Designing an antibody Fv against Cas2

The target, CRISPR-associated endoribonuclease Cas2 from Ectothiorhodospiraceae: MQTFIIGYDISGNRARRRAMKALEAYGTRVQRSVFEIHVRGEAQLRDLLARLREELAEEEGADLRAWRLTEEGRRQSATLSGEPLSPLPAVIIL

The starting Fv: VH: EVQLQQSGAELVRPGSSVKISCKGSGYNFTSLNMNWVKQRPGQGLEWIGQIMILFDIVNYNGKFKGKATLTADKSSSTAYMQLSSLTSEDSAVYFCASSRDFLSEALDFWGQGTSVTVSS VL: DIVLTQSPASLTVSLGQRATISCRASESVQSRTRIYMHWYQQKPGQPPKLLIYRASRLESGIPARFSGSGSRTDFTLTINPVEADDVATYYCQQTRQLPYTFGGGTKLEIK

The two are predicted to dock like this:
Amino acid sequence: MQTFIIGYDISGNRARRRAMKALEAYGTRVQRSVFEIHVRGEAQLRDLLARLREELAEEEGADLRAWRLTEEGRRQSATLSGEPLSPLPAVIIL
Amino acid sequence: EVQLQQSGAELVRPGSSVKISCKGSGYNFTSLNMNWVKQRPGQGLEWIGQIMILFDIVNYNGKFKGKATLTADKSSSTAYMQLSSLTSEDSAVYFCASSRDFLSEALDFWGQGTSVTVSS
Amino acid sequence: DIVLTQSPASLTVSLGQRATISCRASESVQSRTRIYMHWYQQKPGQPPKLLIYRASRLESGIPARFSGSGSRTDFTLTINPVEADDVATYYCQQTRQLPYTFGGGTKLEIK
Repeated sequence: MQTFIIGYDISGNRARRRAMKALEAYGTRVQRSVFEIHVRGEAQLRDLLARLREELAEEEGADLRAWRLTEEGRRQSATLSGEPLSPLPAVIIL
Repeated sequence: EVQLQQSGAELVRPGSSVKISCKGSGYNFTSLNMNWVKQRPGQGLEWIGQIMILFDIVNYNGKFKGKATLTADKSSSTAYMQLSSLTSEDSAVYFCASSRDFLSEALDFWGQGTSVTVSS
Repeated sequence: DIVLTQSPASLTVSLGQRATISCRASESVQSRTRIYMHWYQQKPGQPPKLLIYRASRLESGIPARFSGSGSRTDFTLTINPVEADDVATYYCQQTRQLPYTFGGGTKLEIK
């Protein structure tokens, strides 16, 4: 399992929404233009990158940055409120 | 100014290995993919593969799997290509190249080329 | 793999004339409106030099007598007028799909 923080600057509303939808397959938006994503391995990361390349195909000057977050780095990370940097697992038992 | 500086010419024997370096300067080395291209004397261009340095992903042309190994050292801003089990078919000029635009991946920047000659 | 077929393999033109080089892809190199076809010039003893990216966009510092056109599978590089400095081999390249591939090249010569 690999964790990345993805930040983006995308001007076109349609391209931005499509990029966000691609990122939502692997993680959660944690700030306005920031996702935390988790990929099981190289194959998922390749698929995500290929999809992002396609969804940004019409955008001039789109910027997307990625930071790889190690398990130790993630454990040592914090929010201003004291909540975990990433949300709890998405599975909720009702 | 972006510059890609490759290591010097290599004269090697069949069956051996060689490692070619490509040092990038004038940009954020980790942010751009590094591509490698082969050109035999008097022949066309072949894409060997790329290393996506930020993601630690290597994409190989299947023709070069097992022949080429792509690595990078972020601390020295240097990409490497190792060629193994050398034969006369590996005698060529090898280029490193990068694109400023990961969306198009058109190769804007090229190293000067490294000549590899495999002879007995 | 996407095969790029260039024609002609070699071309001889007079100074001041038009040169036209074709590149045909075995499958589309276009996604939505973005075209992943690029053109390079290579002179002997030098690395390739990017001329045209995304089929029709002129790279910075390249003379306007170079132009590119086409879509999907059929692409053209045009040099008009041809000058002595244009003696080189020209390659098309696709970056739509891994592995990236080059055309076989077109050698331009002046009469």

The site spans a Cas2 helix (Glu42 to Leu56), the acidic loop after it, and strands carrying Phe4, Ala66 and Arg68. The binder's heavy chain (HC) covers the hydrophobic part with CDR-H2, while CDR-H3 and the light chain (LC) meet the charged end of the helix. Each chain is numbered sequentially, and residues without an HC or LC label belong to Cas2. Each variant is compared with the parent, the best design so far. All structures and binding effects here are computed predictions, not measurements.

1. What happens with HC p.Ile57Arg, HC p.Leu103Glu and LC p.Arg96Trp? Predicted binding is greatly reduced, and no reliable pose emerges. In the parent, HC Ile57 packs against Glu42, Leu45 and Arg46, HC Leu103 against Arg53 and Leu56, and LC Arg96 pairs with Glu54. Charging two hydrophobic contacts while removing a salt bridge is plausibly costly, though the effects cannot be separated.

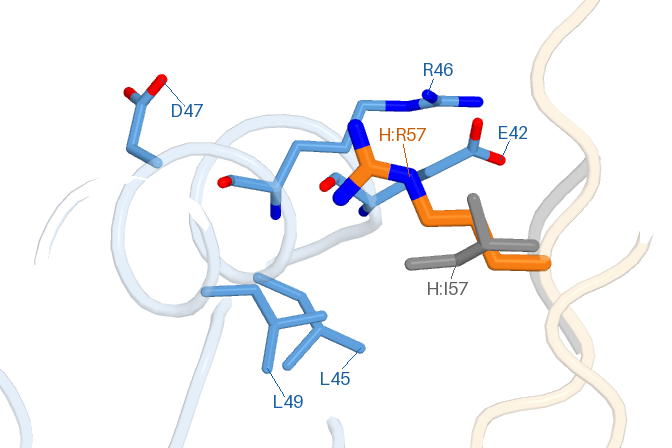
HC p.Ile57Arg, laid onto the parent's pose near Glu42, Leu45 and Arg46, with the old side chain gray, the new one orange and target residues blue. These views use one predicted model apiece and draw its polar contacts as dashes; the text follows the consensus of the predictions, so the two can differ.

2. How do HC p.Leu103Ile, HC p.Glu105Val and LC p.Arg54His fare? Predicted binding is essentially unchanged. HC Ile103 keeps the leucine's contacts, and HC position 105 still only grazes Arg53. The salt bridges from LC Arg54 to Glu60 and LC Arg96 to Glu54 disappear, perhaps offset by HC Phe102 settling against Leu52.

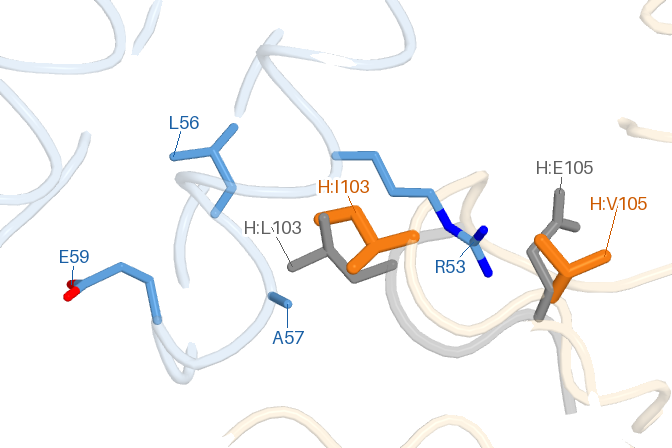
HC p.Leu103Ile and p.Glu105Val beside Arg53 and Leu56.

3. What does LC p.Arg32Leu do in CDR-L1? The variant is less likely to bind, by the model. The arginine sits near the like-charged Arg18, but it also pairs with Glu55 and rests on Glu58. Leucine yields no dependable pose, suggesting that the attraction to these acids outweighs the repulsion.

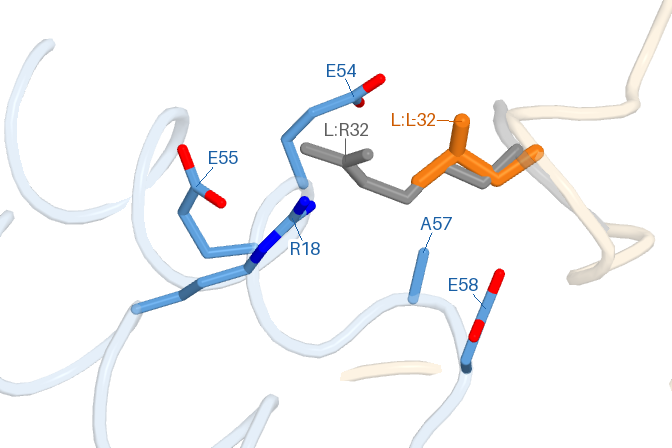
LC p.Arg32Leu near Arg18, Glu55 and Glu58.

4. And HC p.Ser104Tyr in CDR-H3? Predicted binding is reduced, with the pose left uncertain. The serine shares a backbone hydrogen bond with Arg53. Tyrosine could in principle keep that bond, so its bulk is the likelier problem.

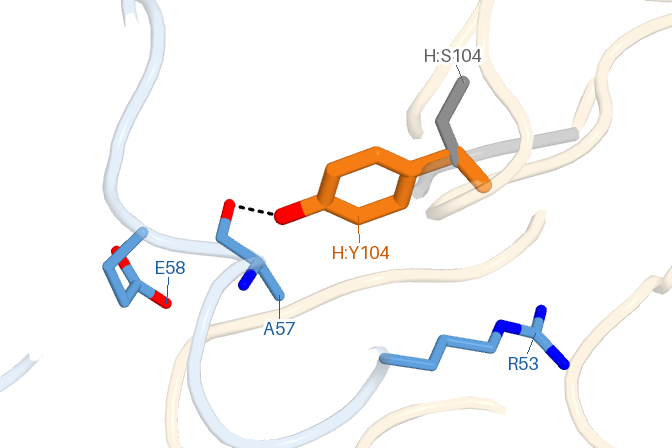
HC p.Ser104Tyr near Arg53, Ala57 and Glu58.

5. Does HC p.Arg100Lys make a difference? Predicted binding stays about level. Neither side chain at this CDR-H3 position makes steady contact with Cas2, and the positive charge is preserved.

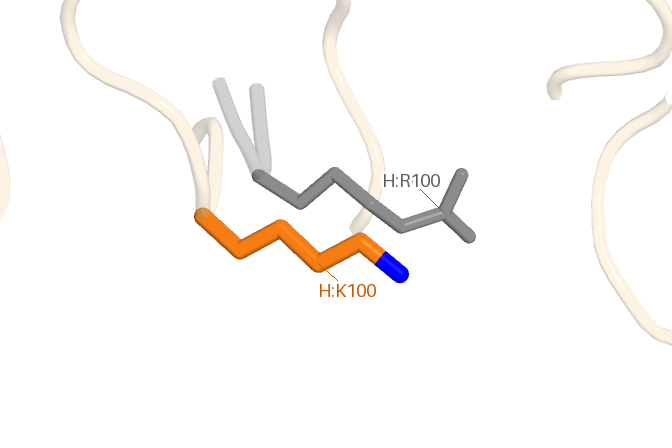
HC p.Arg100Lys, with no target residue close enough to draw.

6. What if HC p.Arg100Lys comes with HC p.Thr30Leu and HC p.Ile57Leu? Predicted binding is improved, and this variant becomes the parent. HC Leu57 covers Glu42, Leu45 and Arg46 as isoleucine does, while HC positions 30 and 100 make no lasting contact. HC Phe102 gains packing on Leu52, and LC Thr33 loses it on Glu58. The lysine is neutral alone, which hints at the leucines, but the contacts do not single out a cause.

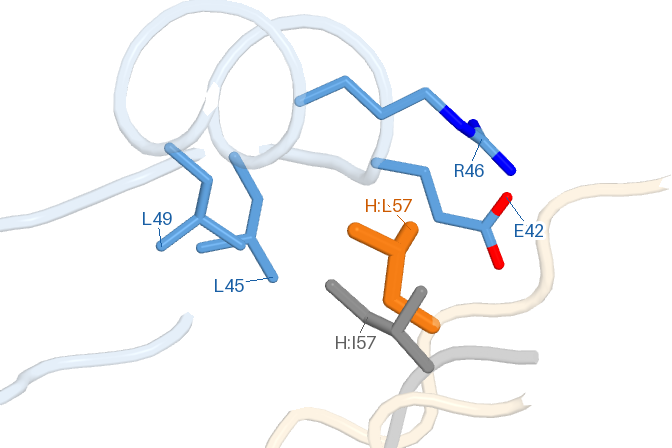
HC p.Ile57Leu beside Glu42, Leu45 and Arg46.

7. What follows from LC p.Arg32Glu, p.Tyr36Phe and p.Tyr100His? By the model, this variant is less likely to bind. LC position 32 loses its salt bridge to Glu55 and now sets a negative charge beside Glu58. LC Phe36 still lies against Arg53, while LC His100 loses a faint touch there. New bonds from HC Glu105 to Arg53 and LC Thr33 to Glu58 evidently do not compensate. The charge reversal is a likely contributor, in keeping with variant 3.

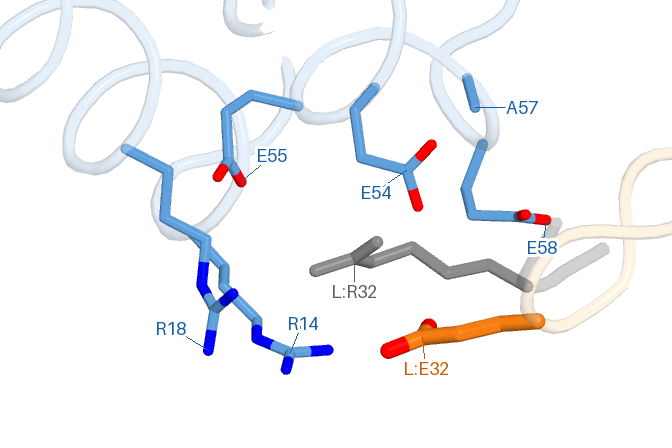
LC p.Arg32Glu near Arg18, Glu55 and Glu58.

8. What is the effect of HC p.Phe55Asp in CDR-H2? Predicted binding is sharply reduced, and the model cannot place the binder with confidence. The phenylalanine nestles against Phe4, Leu45 and Leu49. Aspartate probably fails because it offers that hydrophobic patch little surface and a charge that is costly to bury.

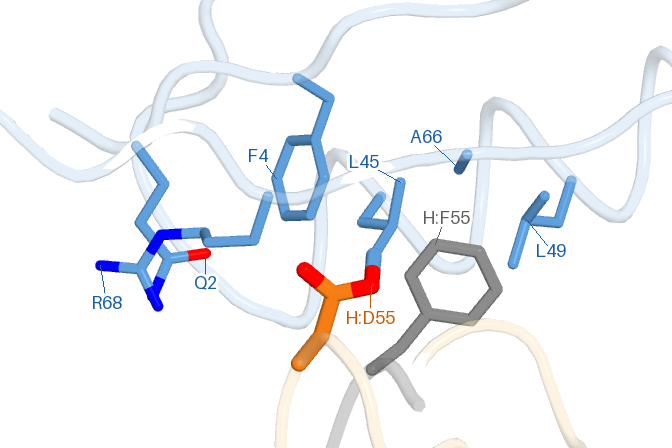
HC p.Phe55Asp facing Phe4, Leu45 and Leu49.

9. What about its neighbor, with HC p.Leu54Phe? This variant is more likely to bind, by the model, and is carried forward. Leucine packs only on Ala66, whereas the ring reaches Phe4, Ala66, Trp67 and Arg68 and keeps the backbone hydrogen bond to Arg68. Broader coverage of the strands probably explains the gain, even though HC Phe102 leaves Leu52.

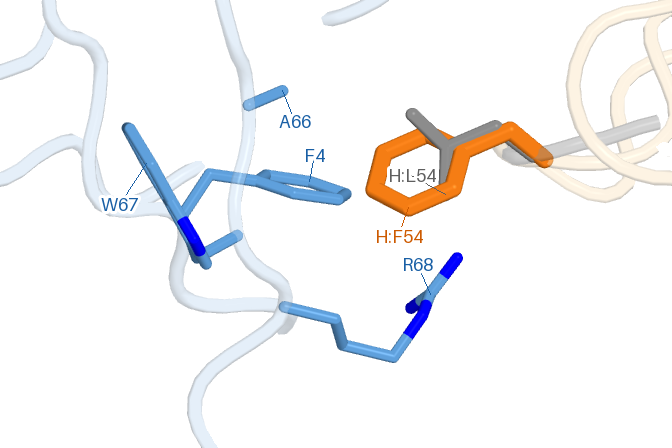
HC p.Leu54Phe beside Phe4, Ala66, Trp67 and Arg68.

10. How does the Fv respond to HC p.Leu57Glu, LC p.Thr33Ser and LC p.Tyr100Pro? Predicted binding is heavily reduced, with no trustworthy pose. Glutamate would put a charge against Leu45 and near Glu42, where leucine packs. The two LC residues only brush Glu58 and Arg53 respectively, but proline could distort CDR-L3, so the cause remains open.

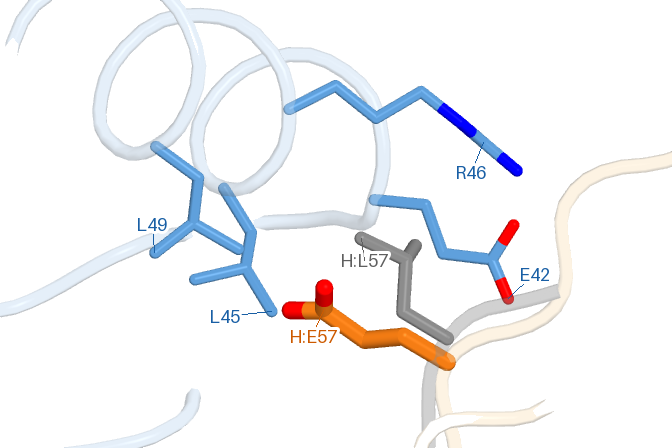
HC p.Leu57Glu, laid onto the parent's pose near Glu42, Leu45 and Arg46.

11. Where do HC p.Phe54Tyr, LC p.Ser31Val and LC p.Thr95Arg lead? The variant is far less likely to bind, by the model, and has no settled pose. Tyrosine adds a hydroxyl to the ring lying on the strands, and valine cannot make the serine's hydrogen bond to Glu54. Arginine brings positive charge to a position that shares a backbone hydrogen bond with Arg53. Any of these could be responsible.

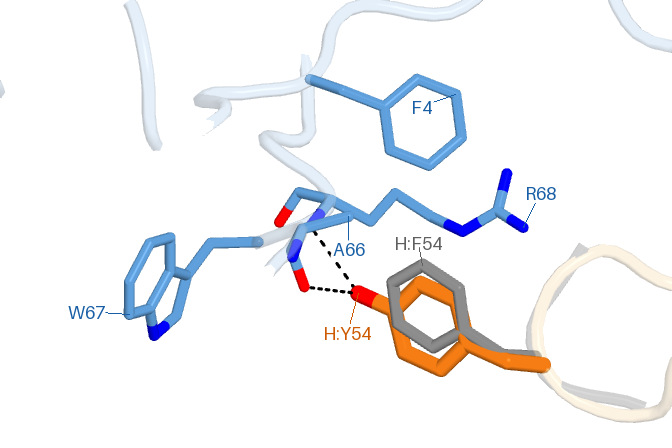
HC p.Phe54Tyr near Phe4, Ala66, Trp67 and Arg68.

12. What does LC p.Tyr36Val do? Predicted binding holds roughly steady. Valine gives up the tyrosine's packing on Arg53, which also loses its backbone hydrogen bonds with HC Leu103, HC Ser104 and LC Thr95. HC Glu105 forms a salt bridge with Arg53 instead, so this arginine seems able to accept different partners.

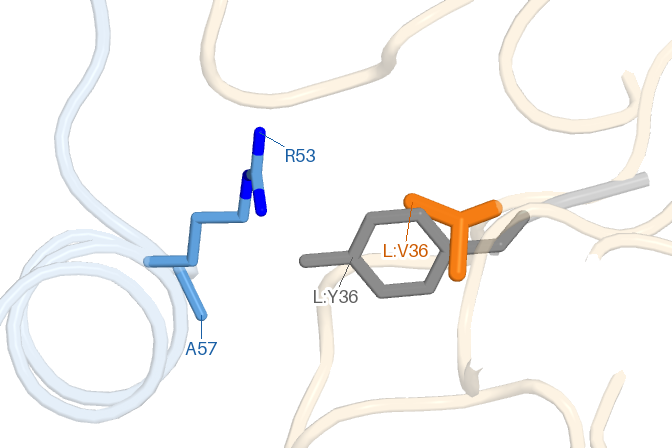
LC p.Tyr36Val near Arg53 and Ala57.

13. How does HC p.Phe55Met compare? Predicted binding is greatly reduced. Methionine touches the same Phe4, Leu45 and Leu49, so the contacts alone do not explain the drop. A rigid, flat ring may fill this patch better than a flexible chain.

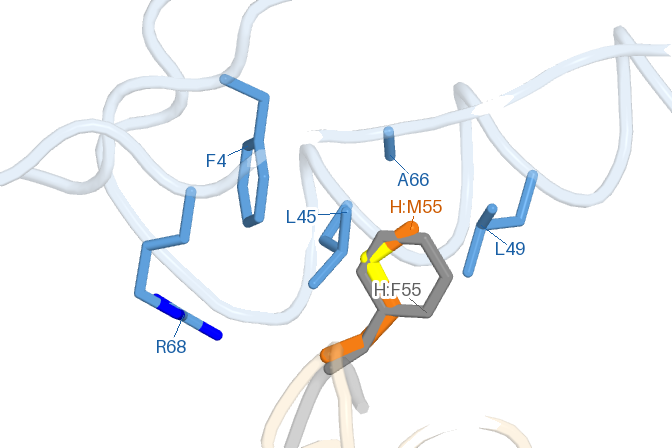
HC p.Phe55Met against Phe4, Leu45 and Leu49.

14. What comes of LC p.Ser31Leu, p.Tyr36Lys and p.Arg96Tyr? The model rates the variant less likely to bind. At Glu54, LC position 31 trades a hydrogen bond for packing, LC position 96 loses its salt bridge, and LC Lys36 forms one instead of packing on Arg53. Nearby contacts also reshuffle, with HC Ser104 losing its bond to Arg53. Poorer polar pairing around Glu54 may contribute, but no change is tested alone.

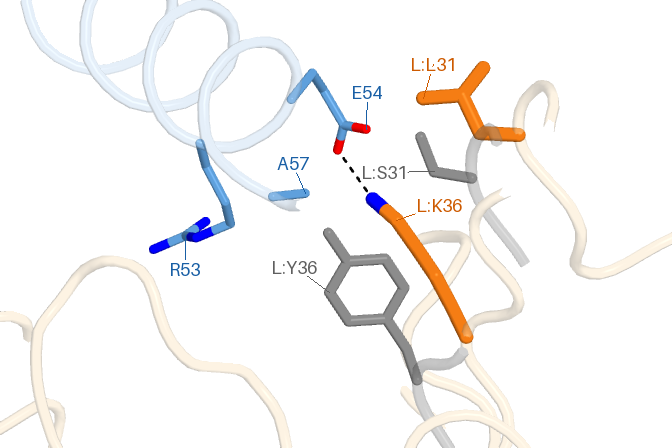
LC p.Ser31Leu and p.Tyr36Lys near Arg53 and Glu54.

15. Does HC p.Leu103Val alter the picture? Predicted binding is about the same. The shorter valine loses packing on Arg53 and Leu56 but keeps the backbone hydrogen bond to Arg53. Together with variant 2, this suggests that aliphatic side chains of several shapes suffice here.

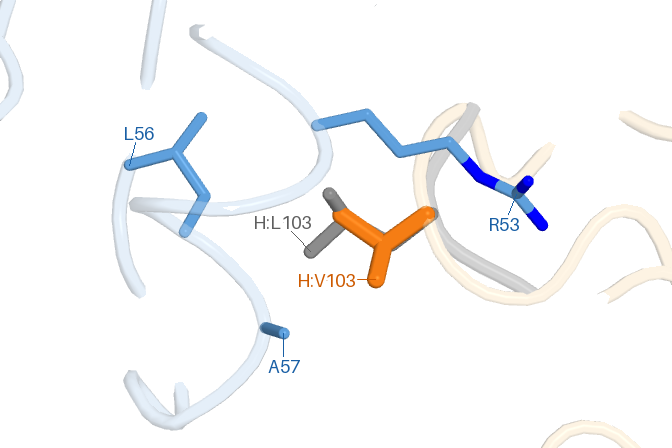
HC p.Leu103Val near Arg53 and Leu56.

16. What happens with HC p.Phe55Ser? Predicted binding falls steeply, and no convincing pose remains. Small, polar serine would leave Phe4, Leu45 and Leu49 uncovered. With aspartate and methionine faring as poorly, the aromatic ring appears to be what matters.

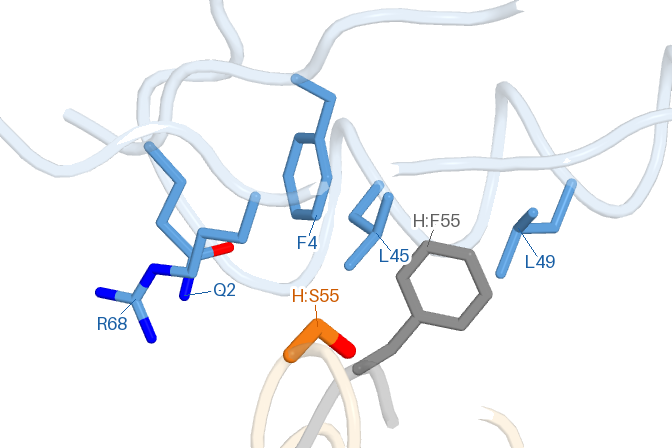
HC p.Phe55Ser facing Phe4, Leu45 and Leu49.

17. And HC p.Ala106Ile in CDR-H3? Predicted binding is improved, and the change is kept. Alanine has no steady contact, whereas isoleucine packs against Glu58 and the pose shifts. HC Ser104 switches its hydrogen bond from Arg53 to Glu58, HC Phe102 moves from Leu49 and Arg53 to Leu64, and HC Leu103 gains Leu52. The benefit may come from this reseating as much as from the added contact.

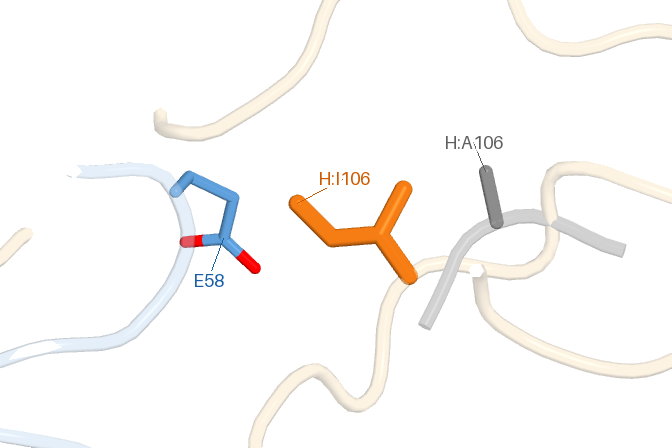
HC p.Ala106Ile beside Glu58.

The best design overall is variant 17: VH: EVQLQQSGAELVRPGSSVKISCKGSGYNFLSLNMNWVKQRPGQGLEWIGQIMIFFDLVNYNGKFKGKATLTADKSSSTAYMQLSSLTSEDSAVYFCASSKDFLSEILDFWGQGTSVTVSS VL: DIVLTQSPASLTVSLGQRATISCRASESVQSRTRIYMHWYQQKPGQPPKLLIYRASRLESGIPARFSGSGSRTDFTLTINPVEADDVATYYCQQTRQLPYTFGGGTKLEIK

It carries HC p.Thr30Leu, p.Leu54Phe, p.Ile57Leu, p.Arg100Lys and p.Ala106Ile, with the LC unchanged. By the model, it is far more likely to bind than the starting Fv, and its interface is confidently predicted.

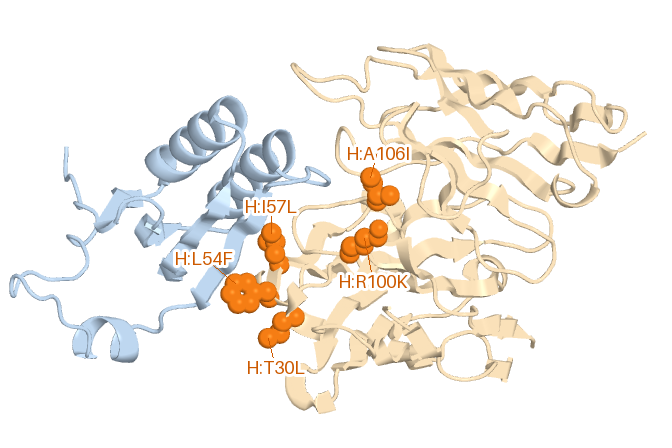
The final complex, with the target pale blue, the binder pale orange and side chains that differ from the start as orange spheres.

What does this target want from a binder? The predictions favor phenylalanine at HC 55 against Phe4, Leu45 and Leu49, and another at HC 54 across the strands. They favor aliphatic side chains at HC 57 and 103 along the helix, a small residue at HC 104, and isoleucine at HC 106 against Glu58. At the acidic end, they favor polar and positive partners, notably LC Arg32 for Glu55. In the final model, LC Ser31 also bonds to Glu54, and LC Arg34 and Arg54 pair with Glu58 and Glu59.

The predictions argue against losing the ring at HC 55, placing tyrosine at HC 104, or removing the positive charge at LC 32. Charges at HC 57 or 103 and hydrophobic residues at LC 31 also look unfavorable, though they appear only alongside other changes.